# Tuning a minibinder against a DUF6941 family protein

The starting design is a 65-residue minibinder aimed at a DUF6941 family protein from Motilibacter, or possibly one domain of it.

Target: MDAVLILADAAQQSEPGGKVHILGAGWSVTGPAVAAGAVVVFLWIPWDQTDGSHEVVLSLQDADGHVVEVPSPDGPVPLRIPNTVQVGRPPATPAGTPIDASFVVNYGPGLPLAPGERYTWQLEIDGESKEHWSRGFLVRPLSAGLPEGLVG

Starting binder: ERRRVRRLKFEFMGPGGPFWIWVQINDDDDDDDDDDRFRRQLRRIRRLFERFFGRNGFRFREDDR

The predicted pose of the binder on its target:
Amino acid sequence: MDAVLILADAAQQSEPGGKVHILGAGWSVTGPAVAAGAVVVFLWIPWDQTDGSHEVVLSLQDADGHVVEVPSPDGPVPLRIPNTVQVGRPPATPAGTPIDASFVVNYGPGLPLAPGERYTWQLEIDGESKEHWSRGFLVRPLSAGLPEGLVG
Amino acid sequence: ERRRVRRLKFEFMGPGGPFWIWVQINDDDDDDDDDDRFRRQLRRIRRLFERFFGRNGFRFREDDR
């Protein structure tokens, strides 16, 4: 199975297996106040794996590979966003042809990210992860990224 | 007739206040028992969030648009 991740300002899928409408795609720098955004995942599912459900998990990782934590009443917990993907086999699709799928996560402003730090969205599929199933970004520093007049 | 994508809204508390994550799931309305299928899928996703964040680590809202 293979996948690609894209960061965007917003994304919407109008129907299952349908097109993804993406606004402001392809950024790699944000902040310093983290705005709303989206993670778009495109998947290619092998033909022999289309008769089952697949568990996908998006994790947000810091520069050390540790998953970012969010507060909870029982203490901090890792920010891991689960979903499931199951696709049919379209009519007239030859056996052995990979099946397209997509998965969208939108998030509002306020993710707990530190200015000046790098983060990575990492995908797992059925507990498996690959290095290229990821997309990194930088959160701008408060004062040191750009000249003050052009920054301010 | 047409299959729809529904958004499940999960609210978390951050240091600067609440933030939301929307996850999309399929909603197939052209079947007599599609309400039951949707509710089973919804329960599965909620159980996964409960497993990952704890029962009280988020608030859940169904968003059908």
């Amino acid at each position: 199975m293979d996948a690609v991740l894209i960061l965007a300002d917003a994304a919407q899928q109008s129907e299952p297996g349908g097109k993804v409408h993406i606004l402001g795609a392809g950024w790699s720098v944000t902040g310093p106040a983290v705005a709303a955004g989206a993670v778009v995942v495109f998947l290619w599912i092998p033909w022999d794996q289309t008769d089952g459900s697949h568990e996908v998990v998006l994790s947000l990782q810091d520069a050390d590979g540790h998953v970012v934590e969010v507060p909870s009443p029982d203490g901090p917990v890792p920010l891991r966003i689960p979903n499931t993907v199951q696709v049919g086999r379209p009519p007239a699709t030859p056996a052995g042809t990979p099946i397209d799928a997509s998965f969208v996560v939108n998030y509002g402003p306020g993710l707990p990210l530190a200015p000046g730090e790098r983060y990575t969205w990492q995908l797992e599929i059925d507990g498996e992860s690959k290095e290229h199933w990821s997309r990194g970004f930088l959160v701008r520093p408060l004062s040191a990224g750009l000249p003050e007049g052009l920054v301010g | 007739e047409r299959r729809r994508v529904r958004r499940l809204k999960f609210e978390f508390m951050g240091p600067g206040g609440p933030f939301w994550i929307w996850v999309q799931i399929n909603d197939d309305d052209d079947d007599d028992d599609d309400d039951d299928r949707f509710r089973r899928q919804l329960r599965r996703i909620r159980r996964l969030f409960e497993r990952f964040f704890g029962r009280n680590g988020f608030r859940f809202r169904e968003d059908d648009r």

The binder's second strand pairs with the target's backbone at Asn106 and Gly108. Its helix lies across target residues Pro82 and Asn83, and its N-terminal loop rests on target Pro16.

All structures here are computed, and every change in binding is a prediction rather than a measurement. Each mutant is compared with the parent, the best design up to that point.

## The helix face

Q: What happens when binder phenylalanine 52 becomes glutamine?

A: Predicted binding is improved. Phe52 lies against target Val57, Arg80 and Pro82. Gln52 keeps the Arg80 contact and hydrogen-bonds to the backbone of target Pro78, suggesting that a polar group suits this spot. The mutation is kept.

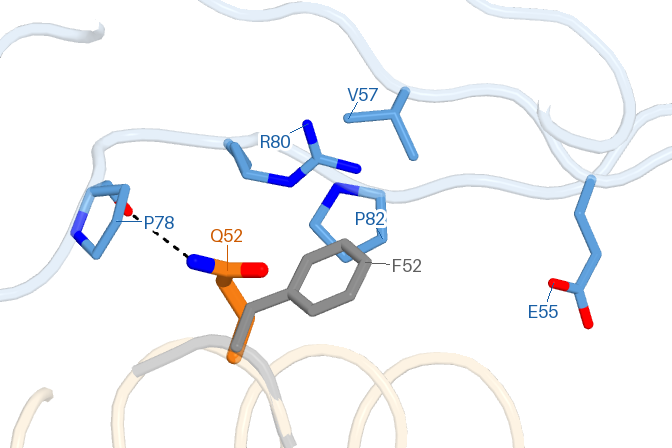
Phenylalanine 52 (old side chain, gray) to glutamine (new, orange), with target Glu55, Val57, Pro78, Arg80 and Pro82 in blue. Only one of the repeated predictions is pictured each time, with dashes for its possible hydrogen bonds; the text counts only contacts that most of the models share.

Q: How about isoleucine 45 to serine?

A: The mutant underperforms in silico and is dropped. Ile45 rests on target Asn83, while the serine version cannot be placed reliably. Losing hydrophobic bulk may weaken the helix's support.

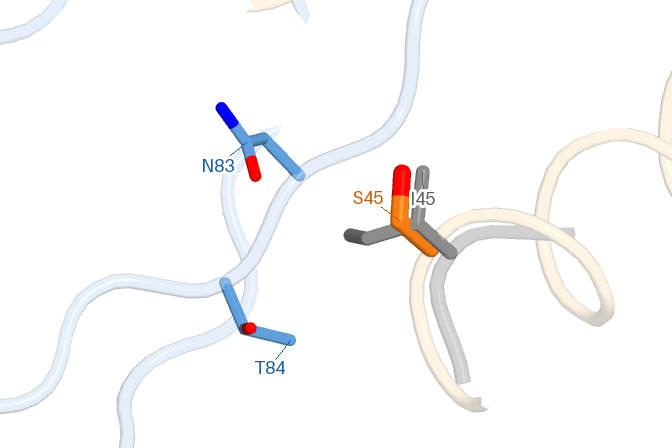
Isoleucine 45 to serine, near target Asn83 and Thr84.

## The strands and their surroundings

Q: What does tryptophan 22 to glutamate do?

A: It comes out ahead in the prediction and becomes the parent. Trp22 covers target Asn106, Tyr107 and Gly108. Glu22 preserves the backbone pairing with Asn106 and adds another hydrogen bond to it, while binder Trp20 settles onto Asn106 and Tyr107. A smaller polar residue may make room for that neighboring ring.

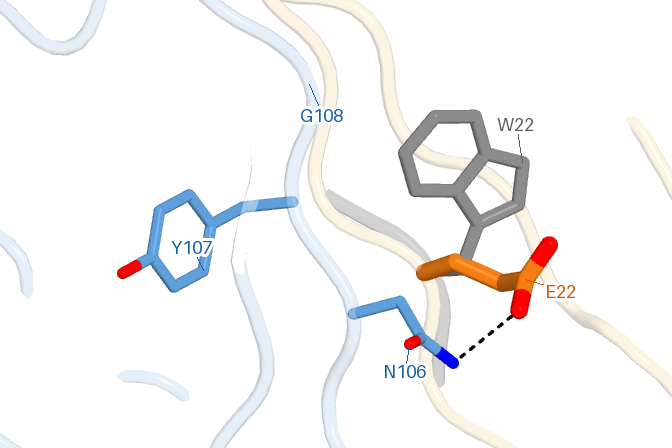
Tryptophan 22 to glutamate, beside target Asn106, Tyr107 and Gly108.

Q: And lysine 9 to arginine, together with isoleucine 25 to asparagine?

A: The calculation favors the pair, and both carry forward. Position 9 has no lasting target contact either way. Ile25 grazes target Asn83, whereas Asn25 brushes Gln13, Pro16 and Gly17. Other contacts come and go, including the loss of Glu22's extra hydrogen bond, with no clear explanation for the gain.

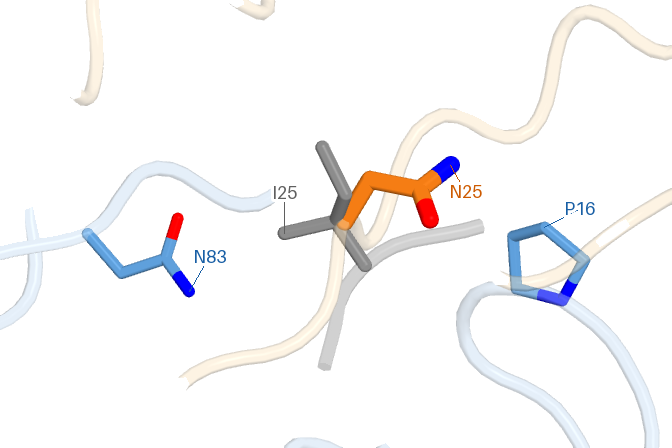
Isoleucine 25 to asparagine, with target Pro16 and Asn83.

Q: What follows from methionine 13 to glutamate?

A: Predicted binding is essentially unchanged, so the parent stays. Both side chains only skim target Pro71, probably too lightly for their chemistry to matter.

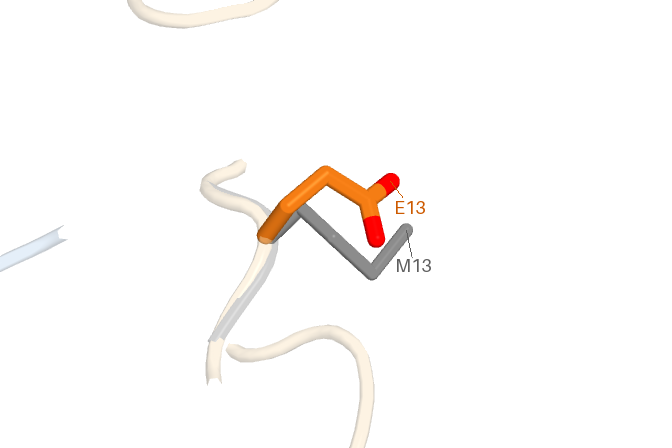
Methionine 13 to glutamate, with no target residue near enough to draw.

## The helix and the N-terminal loop

Q: How does phenylalanine 53 to methionine fare?

A: Predicted binding is sharply reduced, and Phe53 stays. Its ring sits on a hydrophobic patch of target Val70, Val77 and Leu79, while the mutant has no dependable pose. Methionine is also hydrophobic, so the ring's flat, rigid shape probably matters.

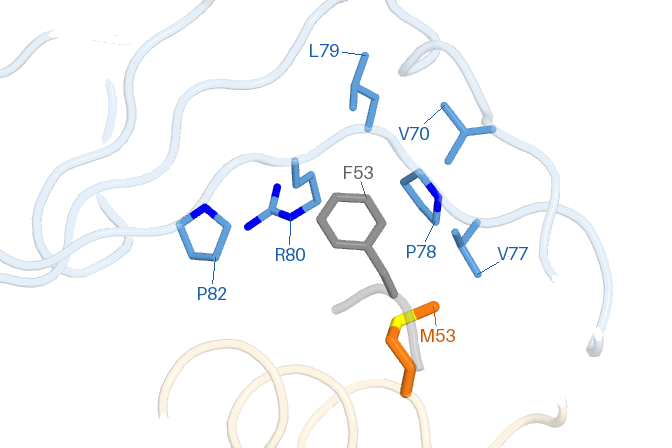
Phenylalanine 53 to methionine, overlaid on the parent's pose near target Val70, Val77 and Leu79.

Q: What about valine 5 to alanine?

A: The prediction is about level, and the parent is retained. Val5 touches target Gln13, Glu15 and Pro16. Ala5 keeps only Glu15 of these but forms a backbone hydrogen bond with Ser14, which may offset the lost packing.

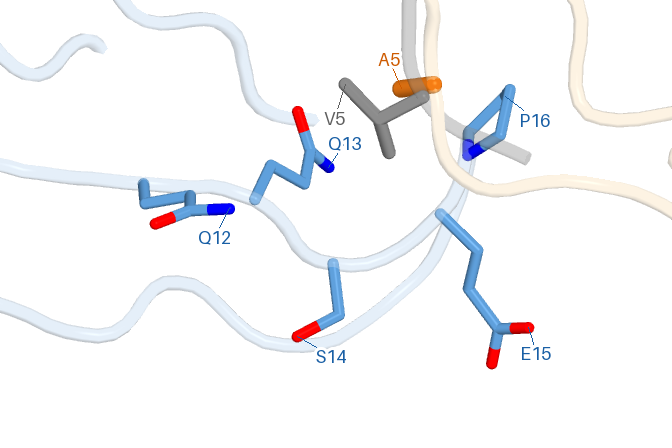
Valine 5 to alanine, along target Gln12 through Pro16.

Q: What if arginine 44 becomes glutamate?

A: The predicted effect is negative, so Arg44 remains. The arginine leans on target Thr84, while Glu44 puts a negative charge near target Glu55, where repulsion is likely. Binder Asn26 also loses its hold on target Thr84, Val85 and Phe103.

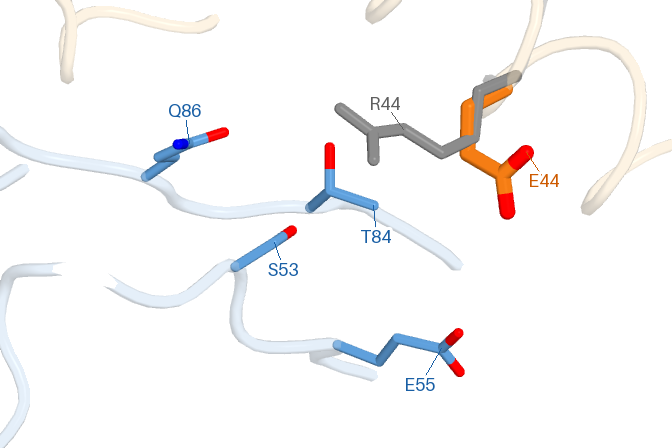
Arginine 44 to glutamate, with target Ser53, Glu55, Thr84 and Gln86.

## Along the paired strand

Q: How do phenylalanine 19 to histidine and phenylalanine 53 to tryptophan do together?

A: They fall far behind in the prediction and are discarded. Phe19 nestles against target Val70, Gly110, Leu111 and Pro112, and Phe53 covers the adjoining patch. The mutant's pose is too uncertain to read. Histidine may be too polar or tryptophan too large, but their effects cannot be separated.

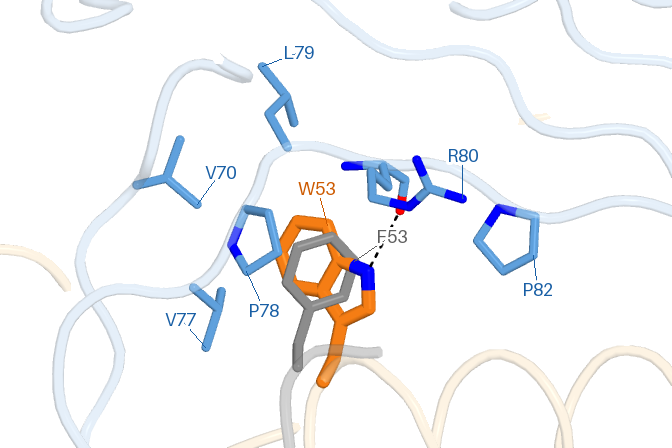
Phenylalanine 53 to tryptophan, near target Val70, Val77 and Leu79.

Q: What comes of glutamate 22 to glutamine?

A: The mutant outperforms the parent in silico and replaces it. Both residues touch target Asn106 and pair with its backbone, while binder Gln24 trades its hydrogen bonds to target Gln12 and the Gln13 backbone for a new one to Gln13. A neutral amide may be easier to shield from water than a charge, though the contacts do not settle this.

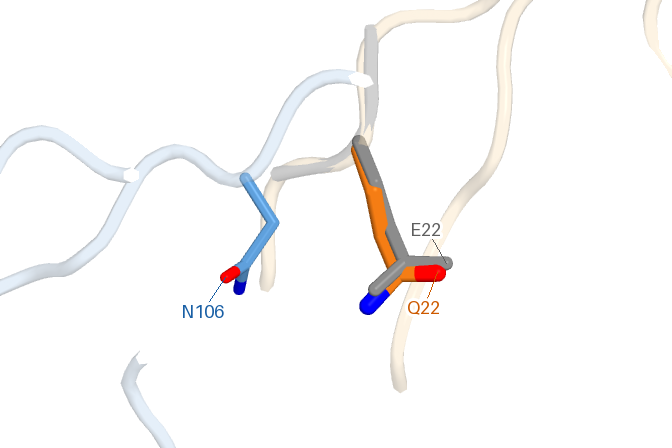
Glutamate 22 to glutamine, beside target Asn106.

## The helix and the loop before it

Q: What happens with glutamine 41 to isoleucine plus leucine 48 to arginine?

A: The pair is strongly disfavored by the calculation, and neither is kept. Ile41 reaches target Thr84, which Gln41 does not steadily touch. Leu48 lies on target Pro82 and Asn83; Arg48 forms a salt bridge with Glu55 and hydrogen-bonds to the Val56 and Asn83 backbones. However, binder Gln24 loses its hydrogen bonds to Gln13's side chain and to Asn83, so the new contacts may come at the strand's expense.

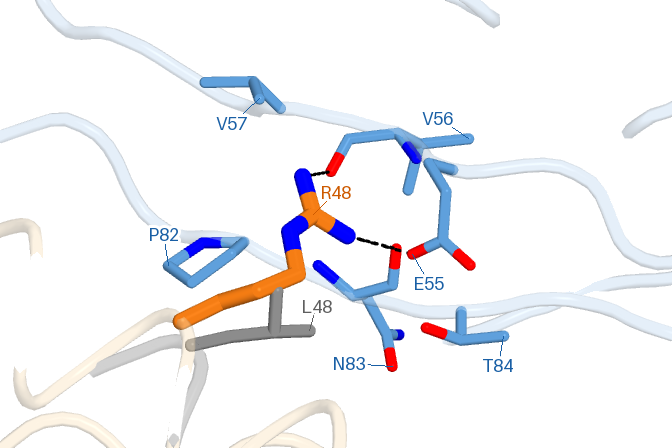
Leucine 48 to arginine, with target Glu55, Val56, Pro82 and Asn83.

Q: And phenylalanine 38 to leucine?

A: Predicted binding is greatly reduced, and the parent stands. Neither residue makes steady target contact, yet binder Gln24 and Leu48 both lose interactions with target Asn83. Phe38 may brace the binder's own fold.

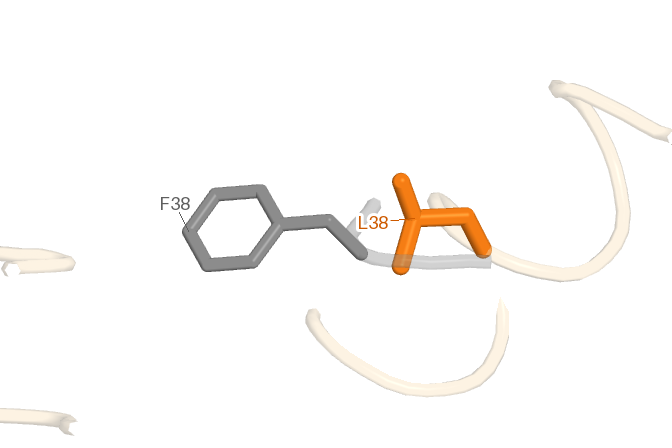
Phenylalanine 38 to leucine, with no target residue within drawing range.

Q: What about asparagine 26 to glutamate with aspartate 28 to phenylalanine?

A: This mutant comes out behind in the prediction and is set aside. Asn26 hydrogen-bonds to the backbone of target Thr84 and touches Val85, while Glu26 bonds to the Gly18 backbone instead. Asp28 touches target Pro16 and pairs with Gln86's backbone, but Phe28 finds no steady partner. Either mutation could be unseating the loop.

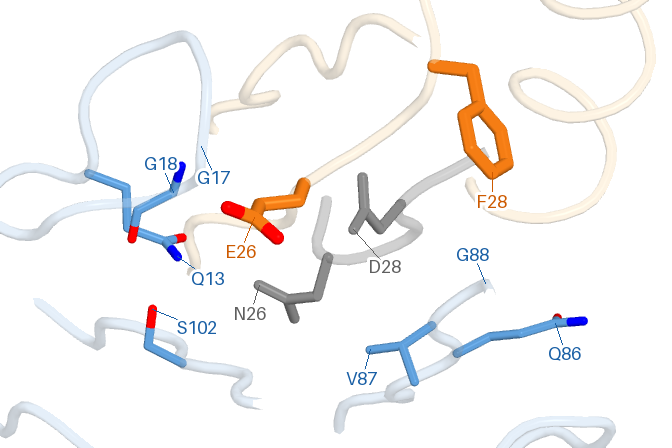
Asparagine 26 to glutamate and aspartate 28 to phenylalanine, with target Gly17, Gly18, Gln86 and Val87.

Q: What does leucine 48 to arginine do alone?

A: The predicted effect is strongly negative, so Leu48 stays. Arg48 hydrogen-bonds to target Val56, Asn83 and Thr84, but binder Gln24 loses its bond to Asn83, and Asn26 lets go of Thr84 and Val85. The long, charged side chain appears to disturb neighbors that compact leucine accommodates.

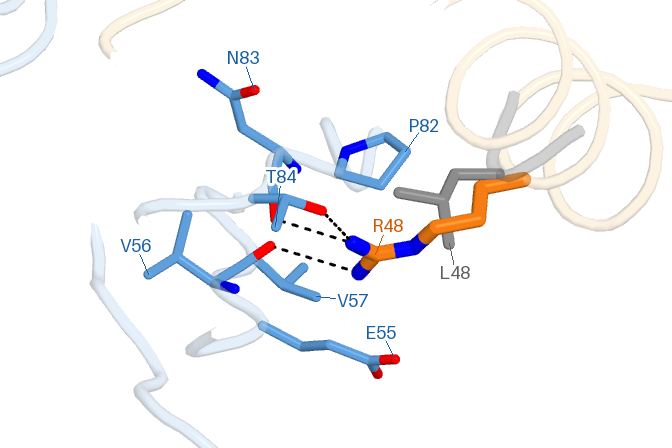
Leucine 48 to arginine alone, among target Glu55, Val56, Pro82, Asn83 and Thr84.

## The strand's end and the loops

Q: How do valine 23 to histidine and aspartate 27 to phenylalanine fare?

A: They underperform badly in silico and are not kept. Val23 lightly touches target Ile81, Asn83, Val104 and Val105, whereas His23 makes a backbone hydrogen bond to Gln13. Phe27 lies on target Gln86 and Val87, where Asp27 only grazes Gln86 and Pro16. The binder shifts, and Gln24 and Asn26 lose their bonds to target Asn83 and Thr84. The added bulk of either ring could be responsible.

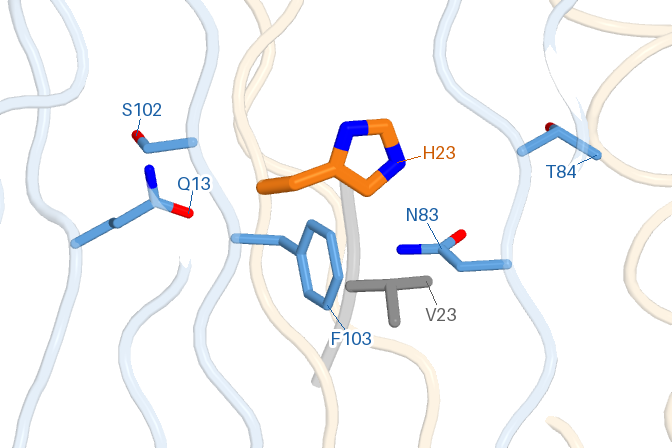
Valine 23 to histidine, with the old binder overlaid on the new pose near target Gln13, Asn83 and Phe103.

Q: What if aspartate 28 becomes valine?

A: Predicted binding is about the same, and Asp28 stays. Val28 keeps the contact with target Pro16 and the backbone bond with Gln86, and also touches Val87. The backbone probably matters more here than the charge.

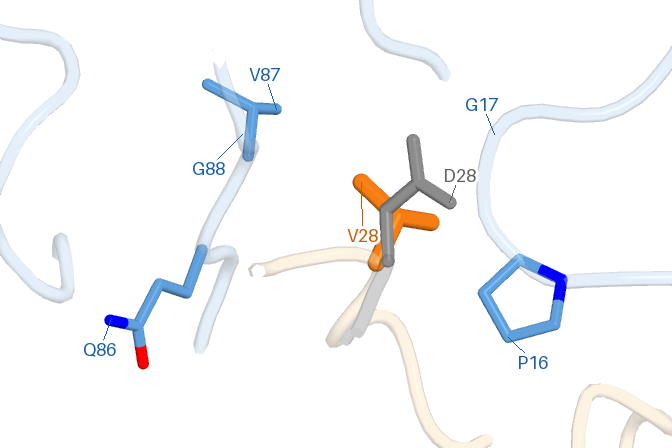
Aspartate 28 to valine, with target Pro16, Gly17, Gln86, Val87 and Gly88.

Q: What results from valine 5 to leucine plus glycine 16 to leucine?

A: Predicted binding is improved, and both are kept. Val5 touches target Ser14, Glu15 and Pro16 in this parent, and Leu5 extends to Gln13 as well. Binder position 16 has no steady target contact before or after, while Asp27 now rests on target Gln86. Broader loop coverage may help, but neither mutation can be credited alone.

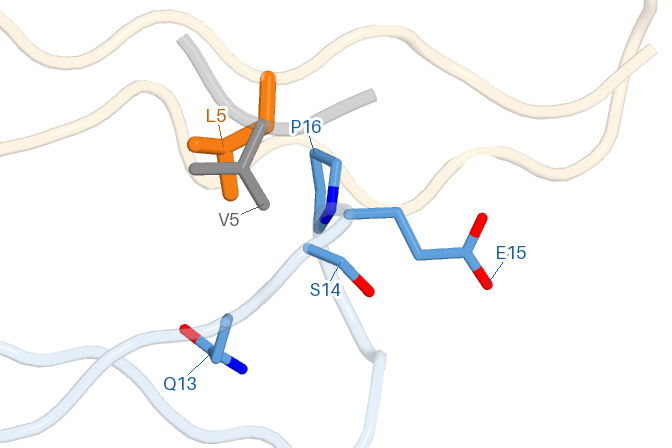
Valine 5 to leucine, along target Gln13, Ser14, Glu15 and Pro16.

## What this target wants

That mutant is the best overall, far ahead of the start in predicted binding and with a confidently modelled interface. It differs from the start at Leu5, Arg9, Leu16, Gln22, Asn25 and Gln52.

Final binder: ERRRLRRLRFEFMGPLGPFWIQVQNNDDDDDDDDDDRFRRQLRRIRRLFERQFGRNGFRFREDDR

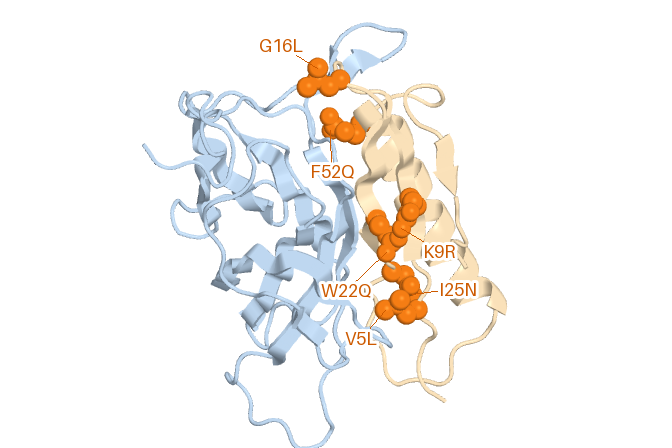
The final complex, with the target pale blue, the binder pale orange and the changed side chains as orange spheres.

The predictions favor a binder strand paired with target Asn106 and Gly108, with hydrophobic side chains covering the surface around Val70. Binder Phe53 fills the patch at target Val77 and Leu79, and Phe19 sits by Leu111 and Pro112. Along the helix, they favor hydrophobic Ile45 and Leu48 over target Pro82 and Asn83, with Phe38 behind the interface.

Neutral amides are favored at binder position 22, beside target Asn106, and position 52, by the Pro78 backbone. Binder Gln24 and Asn26 seem worth preserving, since several disfavored mutants lose their hydrogen bonds to target Asn83 or Thr84. Positions 5, 13 and 28 allow some variation.

The predictions argue against an acidic residue at binder position 44, near target Glu55, and against serine at 45, arginine at 48, methionine at 53 or leucine at 38. They also discourage new contacts gained by displacing those that already seat the strand and loop.